Biochemist: A leucine perched just after a proline in a loop marks our site on the target, a DUF1937 family protein from Azospirillum.

The target sequence is: MSFWYLATPYSLYAGGIDAAFRAACEQAAILLRSGIAVLSPIAHSHPISIHGGIDPLSHAIWLKADAPFMAAANGLIVCKLPGWTESYGVAEEIKAFEAMGKRVHYMQPGVVPAALLPDPEVLTATTCPLEMLG

The starting binder, a nanobody, is: QVQLQESGGGLVQAGGSLRLSCAASGTIFRIAIAGWYRQAPGKEREFVAAIDRDGSTFYADSVKGRFTISRDNAKNTVYLQMNSLKPEDTAVYYCAVKALDLRTRREGLYWGQGTQVTVSS

Predicted starting complex, target first:
């Protein structure tokens, strides 16, 4: 069983780190609704930092905390949200996944990478999503 | 290069107040989140306070209600108002910012040289 690691910018995202968190959640939700198992480190770490009282500038604690998740992930999905090319965190994640020999896929915001879409038979197009959410 | 200059440190009696300033200068850059840290002799550097671009603030439990962080984006300056100072607040205080250096287009974490705060009993 495997999942994809979703890289998005944080500190440089327009509107600040709360807006970055919301954007990460939105992109993760798009992937999840398409049947792609993902973990967003931002969706995980931001509320823990805010509500757990962890230093929002600290990178060291999250590098250590994220390492097991990166090692377990099948590969990386980089979402090209504004600020992604300047982001230290995104650059370090790309470098780490390439060093591990794992796949790196790129996506435009809101656009699921076609190579990651499940087989249509697995999704069963006749299932009503609202009834499943129940 | 981004350069940070702290000022406003010094000697103060317990119960007193100080206001620290951190002015950023140097290469063209944009500050994202900024903060203050402190290091007492023989201790690890610890987080004190941070402020994001939207004005959201974050504080260590030990300073909540006593310290206030603020920023003036037009002056690229971050402030720490320290009230009700205690001897245990004695430390070197460091300014830190996460910022984009617009010339290199690289995000980085930049530190000041520190300013001494001494609170006497």
């Amino acid at each position: 069983m495997s999942f994809w690691y979703l890289a998005t910018p944080y500190s440089l995202y327009a509107g600040g780190i709360d807006a970055a968190f919301r954007a990460a959640c939105e992109q993760a939700a798009i992937l999840l609704r398409s049947g792609i198992a993902v973990l967003s480190p931002i969706a995980h770490s931001h509320p823990i930092s805010i509500h757990g009282g962890i230093d929002p500038l600290s990178h060291a604690i999250w590098l250590k905390a994220d390492a097991p998740f990166m090692a377990a992930a099948n590969g990386l999905i980089v979402c090209k949200l504004p600020g992604w090319t300047e982001s230290y965190g995104v650059a370090e994640e790309i470098k780490a996944f390439e060093a591990m020999g794992k796949r790196v896929h790129y996506m435009q915001p809101g656009v699921v990478p076609a190579a990651l879409l499940p087989d249509p038979e697995v999704l069963t197009a006749t299932t009503c999503p609202l009834e499943m959410l129940g | 290069q981004v350069q940070l200059q702290e000022s406003g440190g010094g000697l103060v009696q317990a119960g007193g107040s100080l206001r620290l300033s951190c002015a950023a200068s140097g290469t063209i850059f944009r500050i994202a989140i900024a903060g203050w840290y402190r290091q007492a002799p023989g201790k690890e550097r610890e987080f004190v306070a941070a402020i994001d671009r939207d004005g959201s603030t974050f504080y260590a439990d030990s300073v909540k209600g006593r310290f206030t962080i603020s920023r003036d984006n037009a002056k690229n300056t971050v402030y720490l108002q320290m009230n009700s100072l205690k001897p245990e607040d004695t430390a070197v205080y460091y300014c830190a910012v996460k910022a984009l250096d617009l010339r290199t287009r690289r995000e980085g974490l930049y530190w000041g040289q520190g300013t001494q705060v001494t609170v006497s009993s």

Structural biologist: All structures and outcomes here are computed, not measured, and real binding may differ. Numbering runs sequentially along each chain, without an antibody scheme. Each round edits the parent, the best binder so far.

Biochemist: Does L100->I + L109->N, in CDR3, cost us anything in binding?

Structural biologist: Yes, predicted binding falls sharply. In the parent, L100 rests against target L12 and E86, while L109 grazes target L57. The variant has no reliable placement, so I can't separate the effect of branching at one position from polarity at the other.

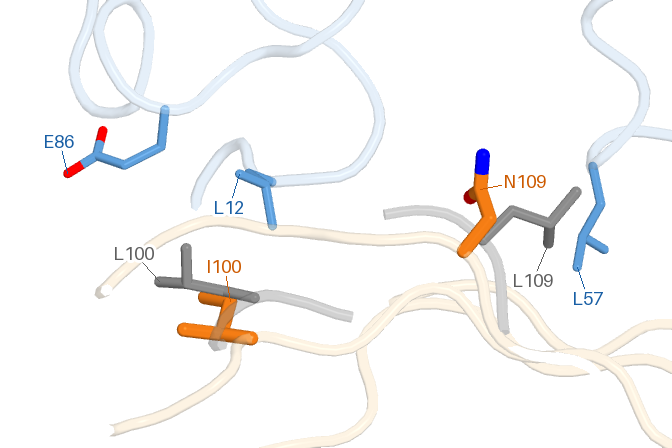
L100->I + L109->N overlaid on the parent's pose near target L12, L57 and E86, with old side chains gray, new ones orange and target residues blue. In every panel, a dashed line is a polar contact in that particular model; the discussion ignores those that don't recur across predictions.

Biochemist: What does D52->N + F58->N, in CDR2, do to binding?

Structural biologist: It greatly weakens modelled binding. The parent's D52 hydrogen-bonds to the backbone of target I17, and F58 covers target I17, I50 and P56. No convincing complex emerges. Asparagine may cover that greasy patch poorly, though either edit could be responsible.

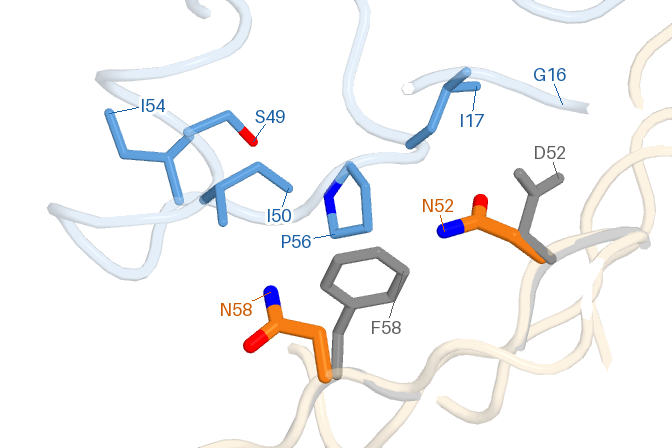
D52->N + F58->N overlaid on the parent's pose near target G16, I17, I50 and P56.

Biochemist: Give a verdict on I33->V + A34->V + F58->Y: tighter, looser, or the same?

Structural biologist: Much looser, by prediction. In the parent's CDR1, I33 meets target P56 and L57, and A34 skims that leucine. The edits shorten one side chain, enlarge its neighbour and add a hydroxyl to the binder's F58 ring. Without a dependable pose, I can't single one out.

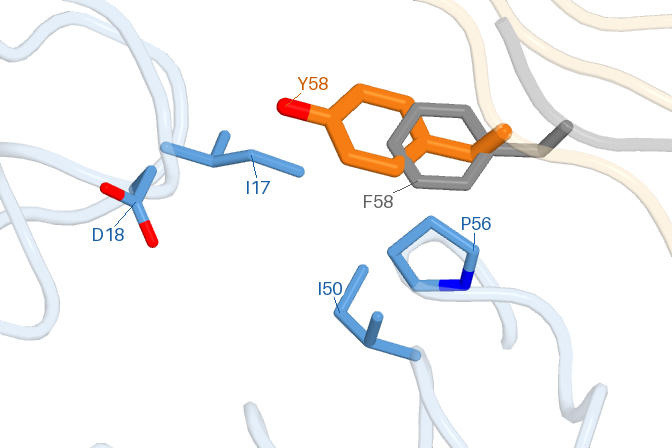
F58->Y beside target I17, D18, I50 and P56.

Biochemist: If we introduce S56->L + F58->L + R106->H, should we expect improvement?

Structural biologist: Yes, improvement is expected, and this becomes the parent. Binder L56 brushes target I17, D18 and I50, where serine had no lasting contact. Binder L58 keeps target I50 and P56, so a ring seems unnecessary there. Binder H106 replaces a faint touch on target E86 with a hydrogen bond to the target's T85 backbone. Any of the three could contribute.

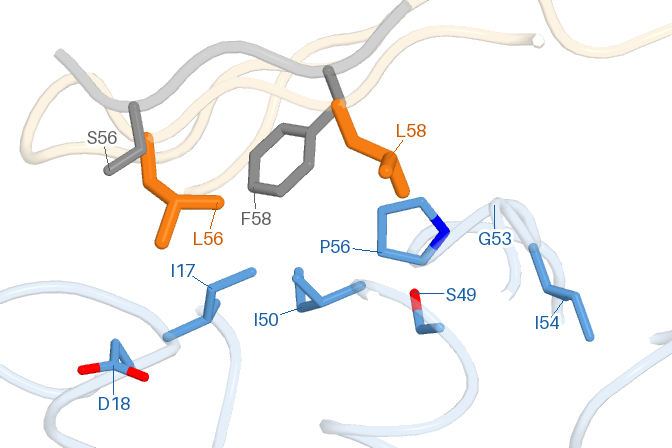
S56->L + F58->L beside target I17, D18, I50 and P56.

Biochemist: Is there a cost to D52->S + K98->R?

Structural biologist: No, predicted binding holds, and the parent stays. Binder S52 still touches target I17 but loses the backbone hydrogen bond. In CDR3, R98 keeps lysine's contacts with target L57 and H59 and adds hydrogen bonds to both. Gains and losses may cancel.

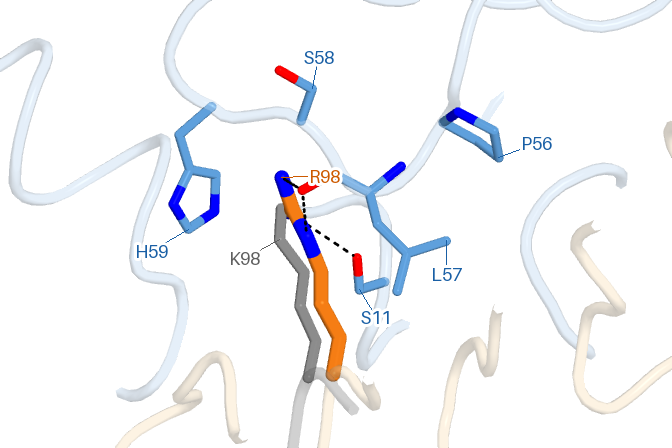
K98->R beside target S11, L57 and H59.

Biochemist: How does A32->G + A50->L affect binding?

Structural biologist: It strengthens computed binding, and both edits carry forward. In CDR2, L50 reaches target P56 and L57, where alanine reached only the proline. Binder G32 eases off target S11 and L12, while neighbouring I33 gains a backbone-to-backbone hydrogen bond with target S11. Added nonpolar contact and a more flexible CDR1 are both plausible reasons.

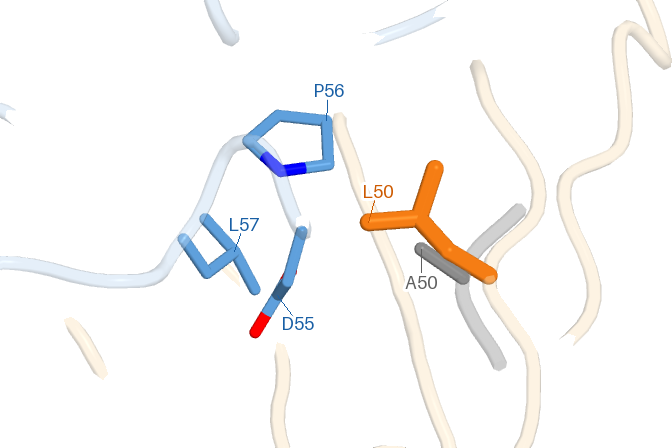
A50->L beside target D55, P56 and L57.

Biochemist: Is R53->Q tighter, looser, or the same?

Structural biologist: Tighter in the prediction, making it the new parent. This CDR2 arginine lay against target L12 and bonded to its backbone. Glutamine instead hydrogen-bonds to the backbone of target S11 and Y13 and touches G16. Its amide can both donate and accept hydrogen bonds, which probably suits this loop.

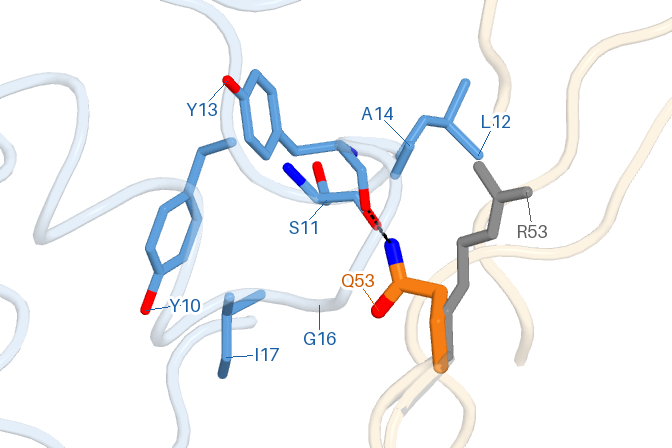
R53->Q beside target S11, L12, Y13 and G16.

Biochemist: Should we expect Q53->W to improve the binder?

Structural biologist: No, expect a large decline. Tryptophan loses the bonds to target S11 and Y13 and only grazes G15. The bulky ring apparently can't reproduce glutamine's fit against the backbone.

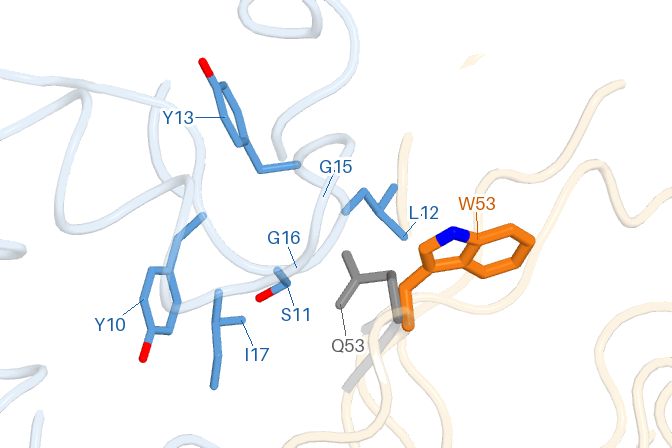
Q53->W beside target S11, Y13, G15 and G16.

Biochemist: Does L50->E cost us any binding?

Structural biologist: Yes, a great deal is predicted to go. The parent's leucine lies against target P56 and L57, whereas the variant finds no trustworthy pose. Burying a charge against those nonpolar residues, near the target's acidic D55, is likely unfavorable.

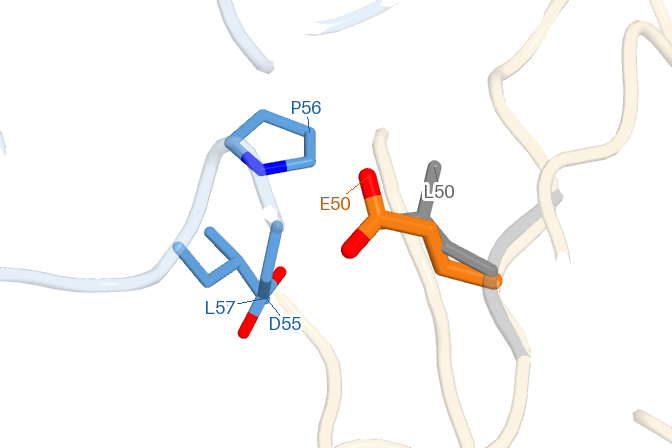
L50->E overlaid on the parent's pose near target D55, P56 and L57.

Biochemist: What happens to binding with I33->T?

Structural biologist: It weakens markedly in the model. Threonine keeps the contacts with target S11 and L57, even adding a hydrogen bond to the S11 backbone, but loses target I17. The extra bond seems a poor trade for isoleucine's hydrophobic reach.

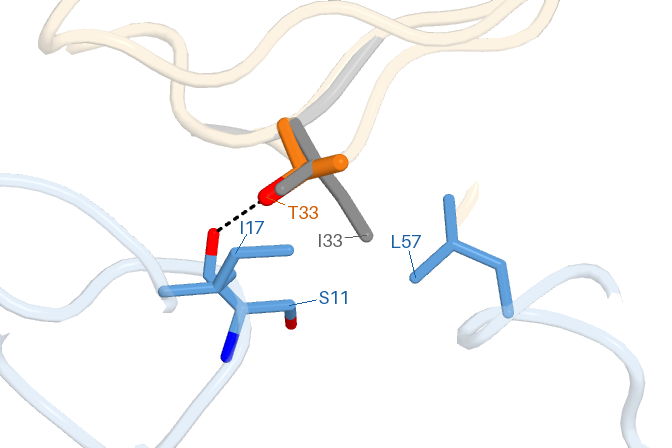
I33->T beside target S11, I17 and L57.

Biochemist: Your verdict on I31->V + A99->F?

Structural biologist: Far looser, as modelled. These positions, in CDR1 and CDR3, only skim target L12 both before and after. The contacts don't explain the drop.

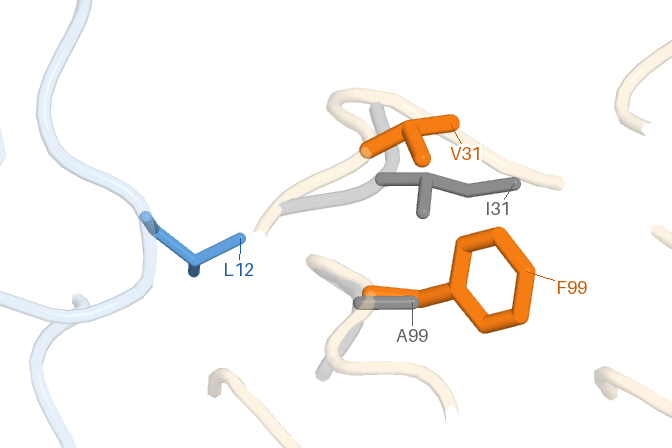
I31->V + A99->F beside target L12.

Biochemist: Would K98->L + L100->P be an improvement?

Structural biologist: No, expect a decline. Binder L98 touches target S11 and L57 as lysine did, while P100 meets target L12 in place of E86. Elsewhere, binder I33 loses its backbone bond to target S11, and binder L50 loses target L57. Proline may reshape CDR3, or lysine's amine may be missed.

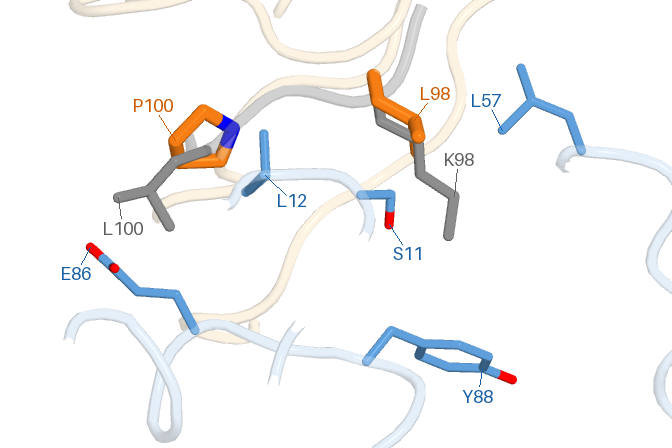
K98->L + L100->P beside target S11, L12, L57 and E86.

Biochemist: Do we give up anything with D52->M?

Structural biologist: Yes, predicted binding drops steeply. Aspartate hydrogen-bonds to the backbone of target I17 at the start of a helix, where short polar side chains often fit well. Methionine yields no credible pose, perhaps because it is too long and nonpolar.

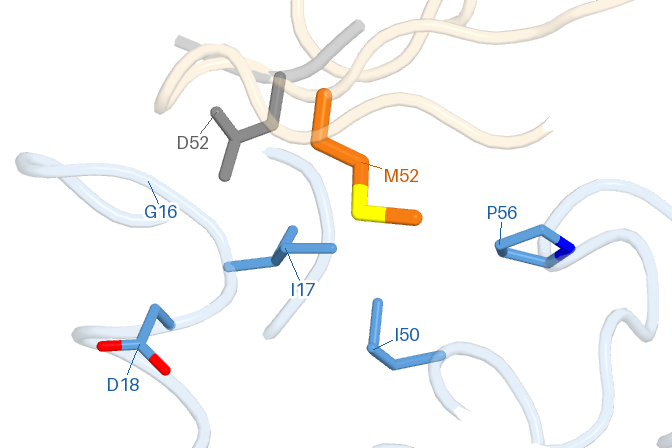
D52->M beside target G16, I17 and D18.

Biochemist: What does L50->I + L58->I + L100->Q do?

Structural biologist: It weakens predicted binding. The binder's I50 keeps target P56 but loses L57. Its I58 spreads from target G53 onto target S49, I50 and P56, and its Q100 still meets target E86. Binder E107, however, loses its backbone bond to that glutamate. The wider contact apparently fails to offset the losses.

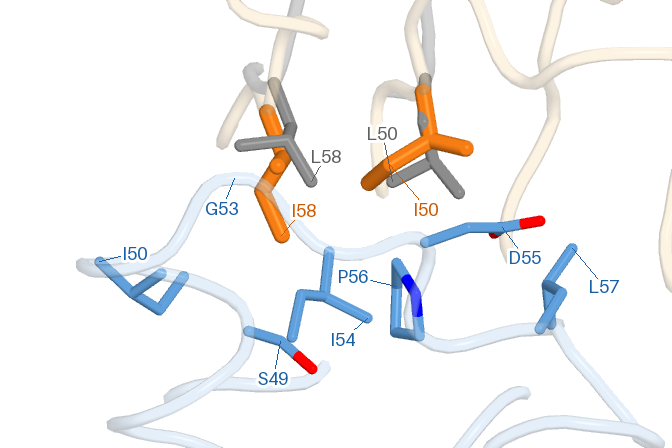
L50->I + L58->I beside target S49, I50, G53, P56 and L57.

Biochemist: Tighter, looser, or the same for L100->F + E107->D?

Structural biologist: Looser, the model suggests. Binder F100 stays against target E86. In CDR3, D107 keeps the bonds to the backbone of target E86 and Y88 but loses glutamate's hydrogen bond to target S11. Either the shorter acid or the larger ring could be at fault.

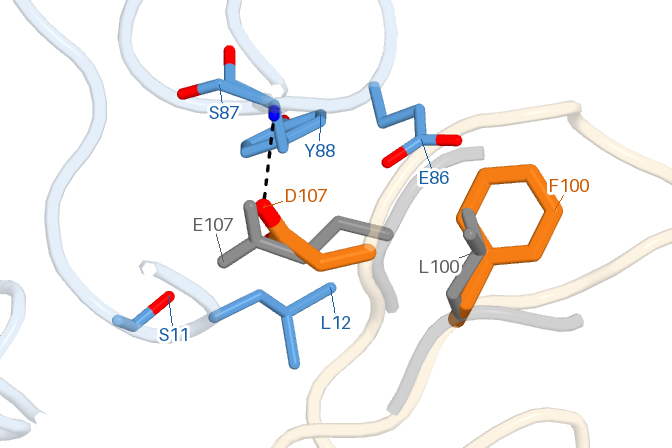
L100->F + E107->D beside target S11, L12, E86 and Y88.

Biochemist: If we introduce D52->G + E107->D, should the binder improve?

Structural biologist: No, expect a severe decline. Binder G52 lets go of target I17, and D107 now lacks the bonds to target S11 and E86. The deeper fall than in the previous round hints that binder position 52 needs a side chain, but neither edit is tested alone.

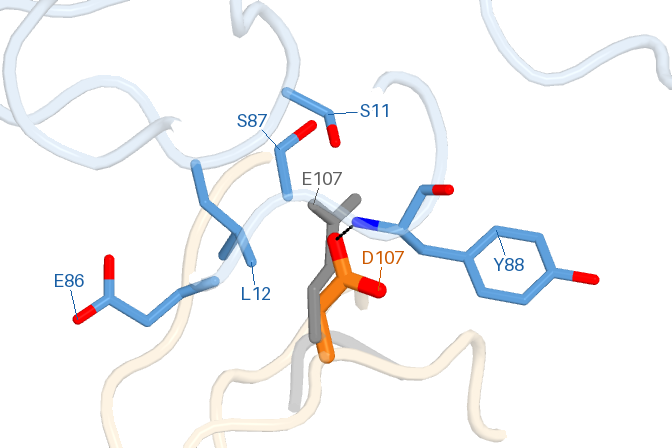
E107->D beside target S11, L12, E86 and Y88.

Biochemist: Does G32->W + D52->E + L58->I carry a cost?

Structural biologist: Yes, a heavy predicted one. In the parent, G32 lies lightly against target S11 and L12, D52 bonds to target I17, and L58 touches target G53. The variant can't be placed reliably, so crowding by tryptophan or overreach by glutamate remains a guess.

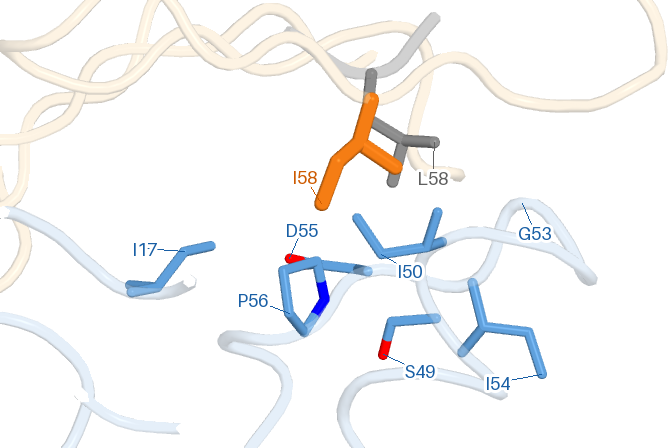
L58->I beside target S49, I50, G53 and P56.

Biochemist: What does G35->F do to binding?

Structural biologist: It strengthens modelled binding, and the edit is kept. This CDR1 glycine had no persistent contact, whereas phenylalanine sits against target P56 and L57. In the binder's framework, Y37 gains contact with target L57 and a hydrogen bond to its backbone, and F47 regains target P56. Binder I33 and L50 release target L57, and I33 loses its backbone bond to target S11. Filling an empty space seems to outweigh that.

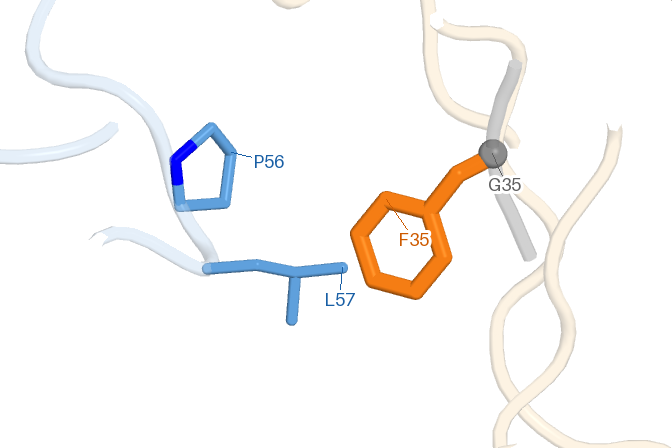
G35->F beside target P56 and L57.

Biochemist: Which design is best overall?

Structural biologist: The one carrying A32->G + G35->F + A50->L + R53->Q + S56->L + F58->L + R106->H. It is predicted to bind far better than the start, with a confidently modelled interface.

Its sequence is: QVQLQESGGGLVQAGGSLRLSCAASGTIFRIGIAFWYRQAPGKEREFVALIDQDGLTLYADSVKGRFTISRDNAKNTVYLQMNSLKPEDTAVYYCAVKALDLRTRHEGLYWGQGTQVTVSS

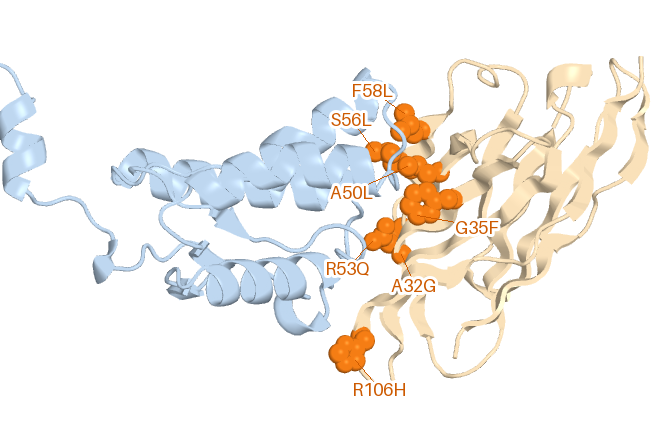
The whole final complex, with the target pale blue, the binder pale orange and side chains that differ from the start as orange spheres.

Biochemist: So what does this target want from a binder?

Structural biologist: The predictions favor hydrophobic cover over target P56 and L57, supplied by binder F35, F47, L50, L109 and W111, with Y37 hydrogen-bonding to target D55. Binder I33, L56 and L58 extend that cover across target I17 and I50.

Along the target backbone from S11 to I17, they favor well-fitted polar groups: a short one at binder position 52 and glutamine at 53. In CDR3, the favored design keeps K98 bonded to target S11, L100 against target L12, R105 in a salt bridge with target E86, and E107 bonded to the backbone of target E86 and Y88.

On the binder, they argue against an acid at 50, threonine at 33, methionine at 52 and tryptophan at 53. Changes at 100 and 107 also fare poorly, though only ever alongside other edits, so that warning is less certain.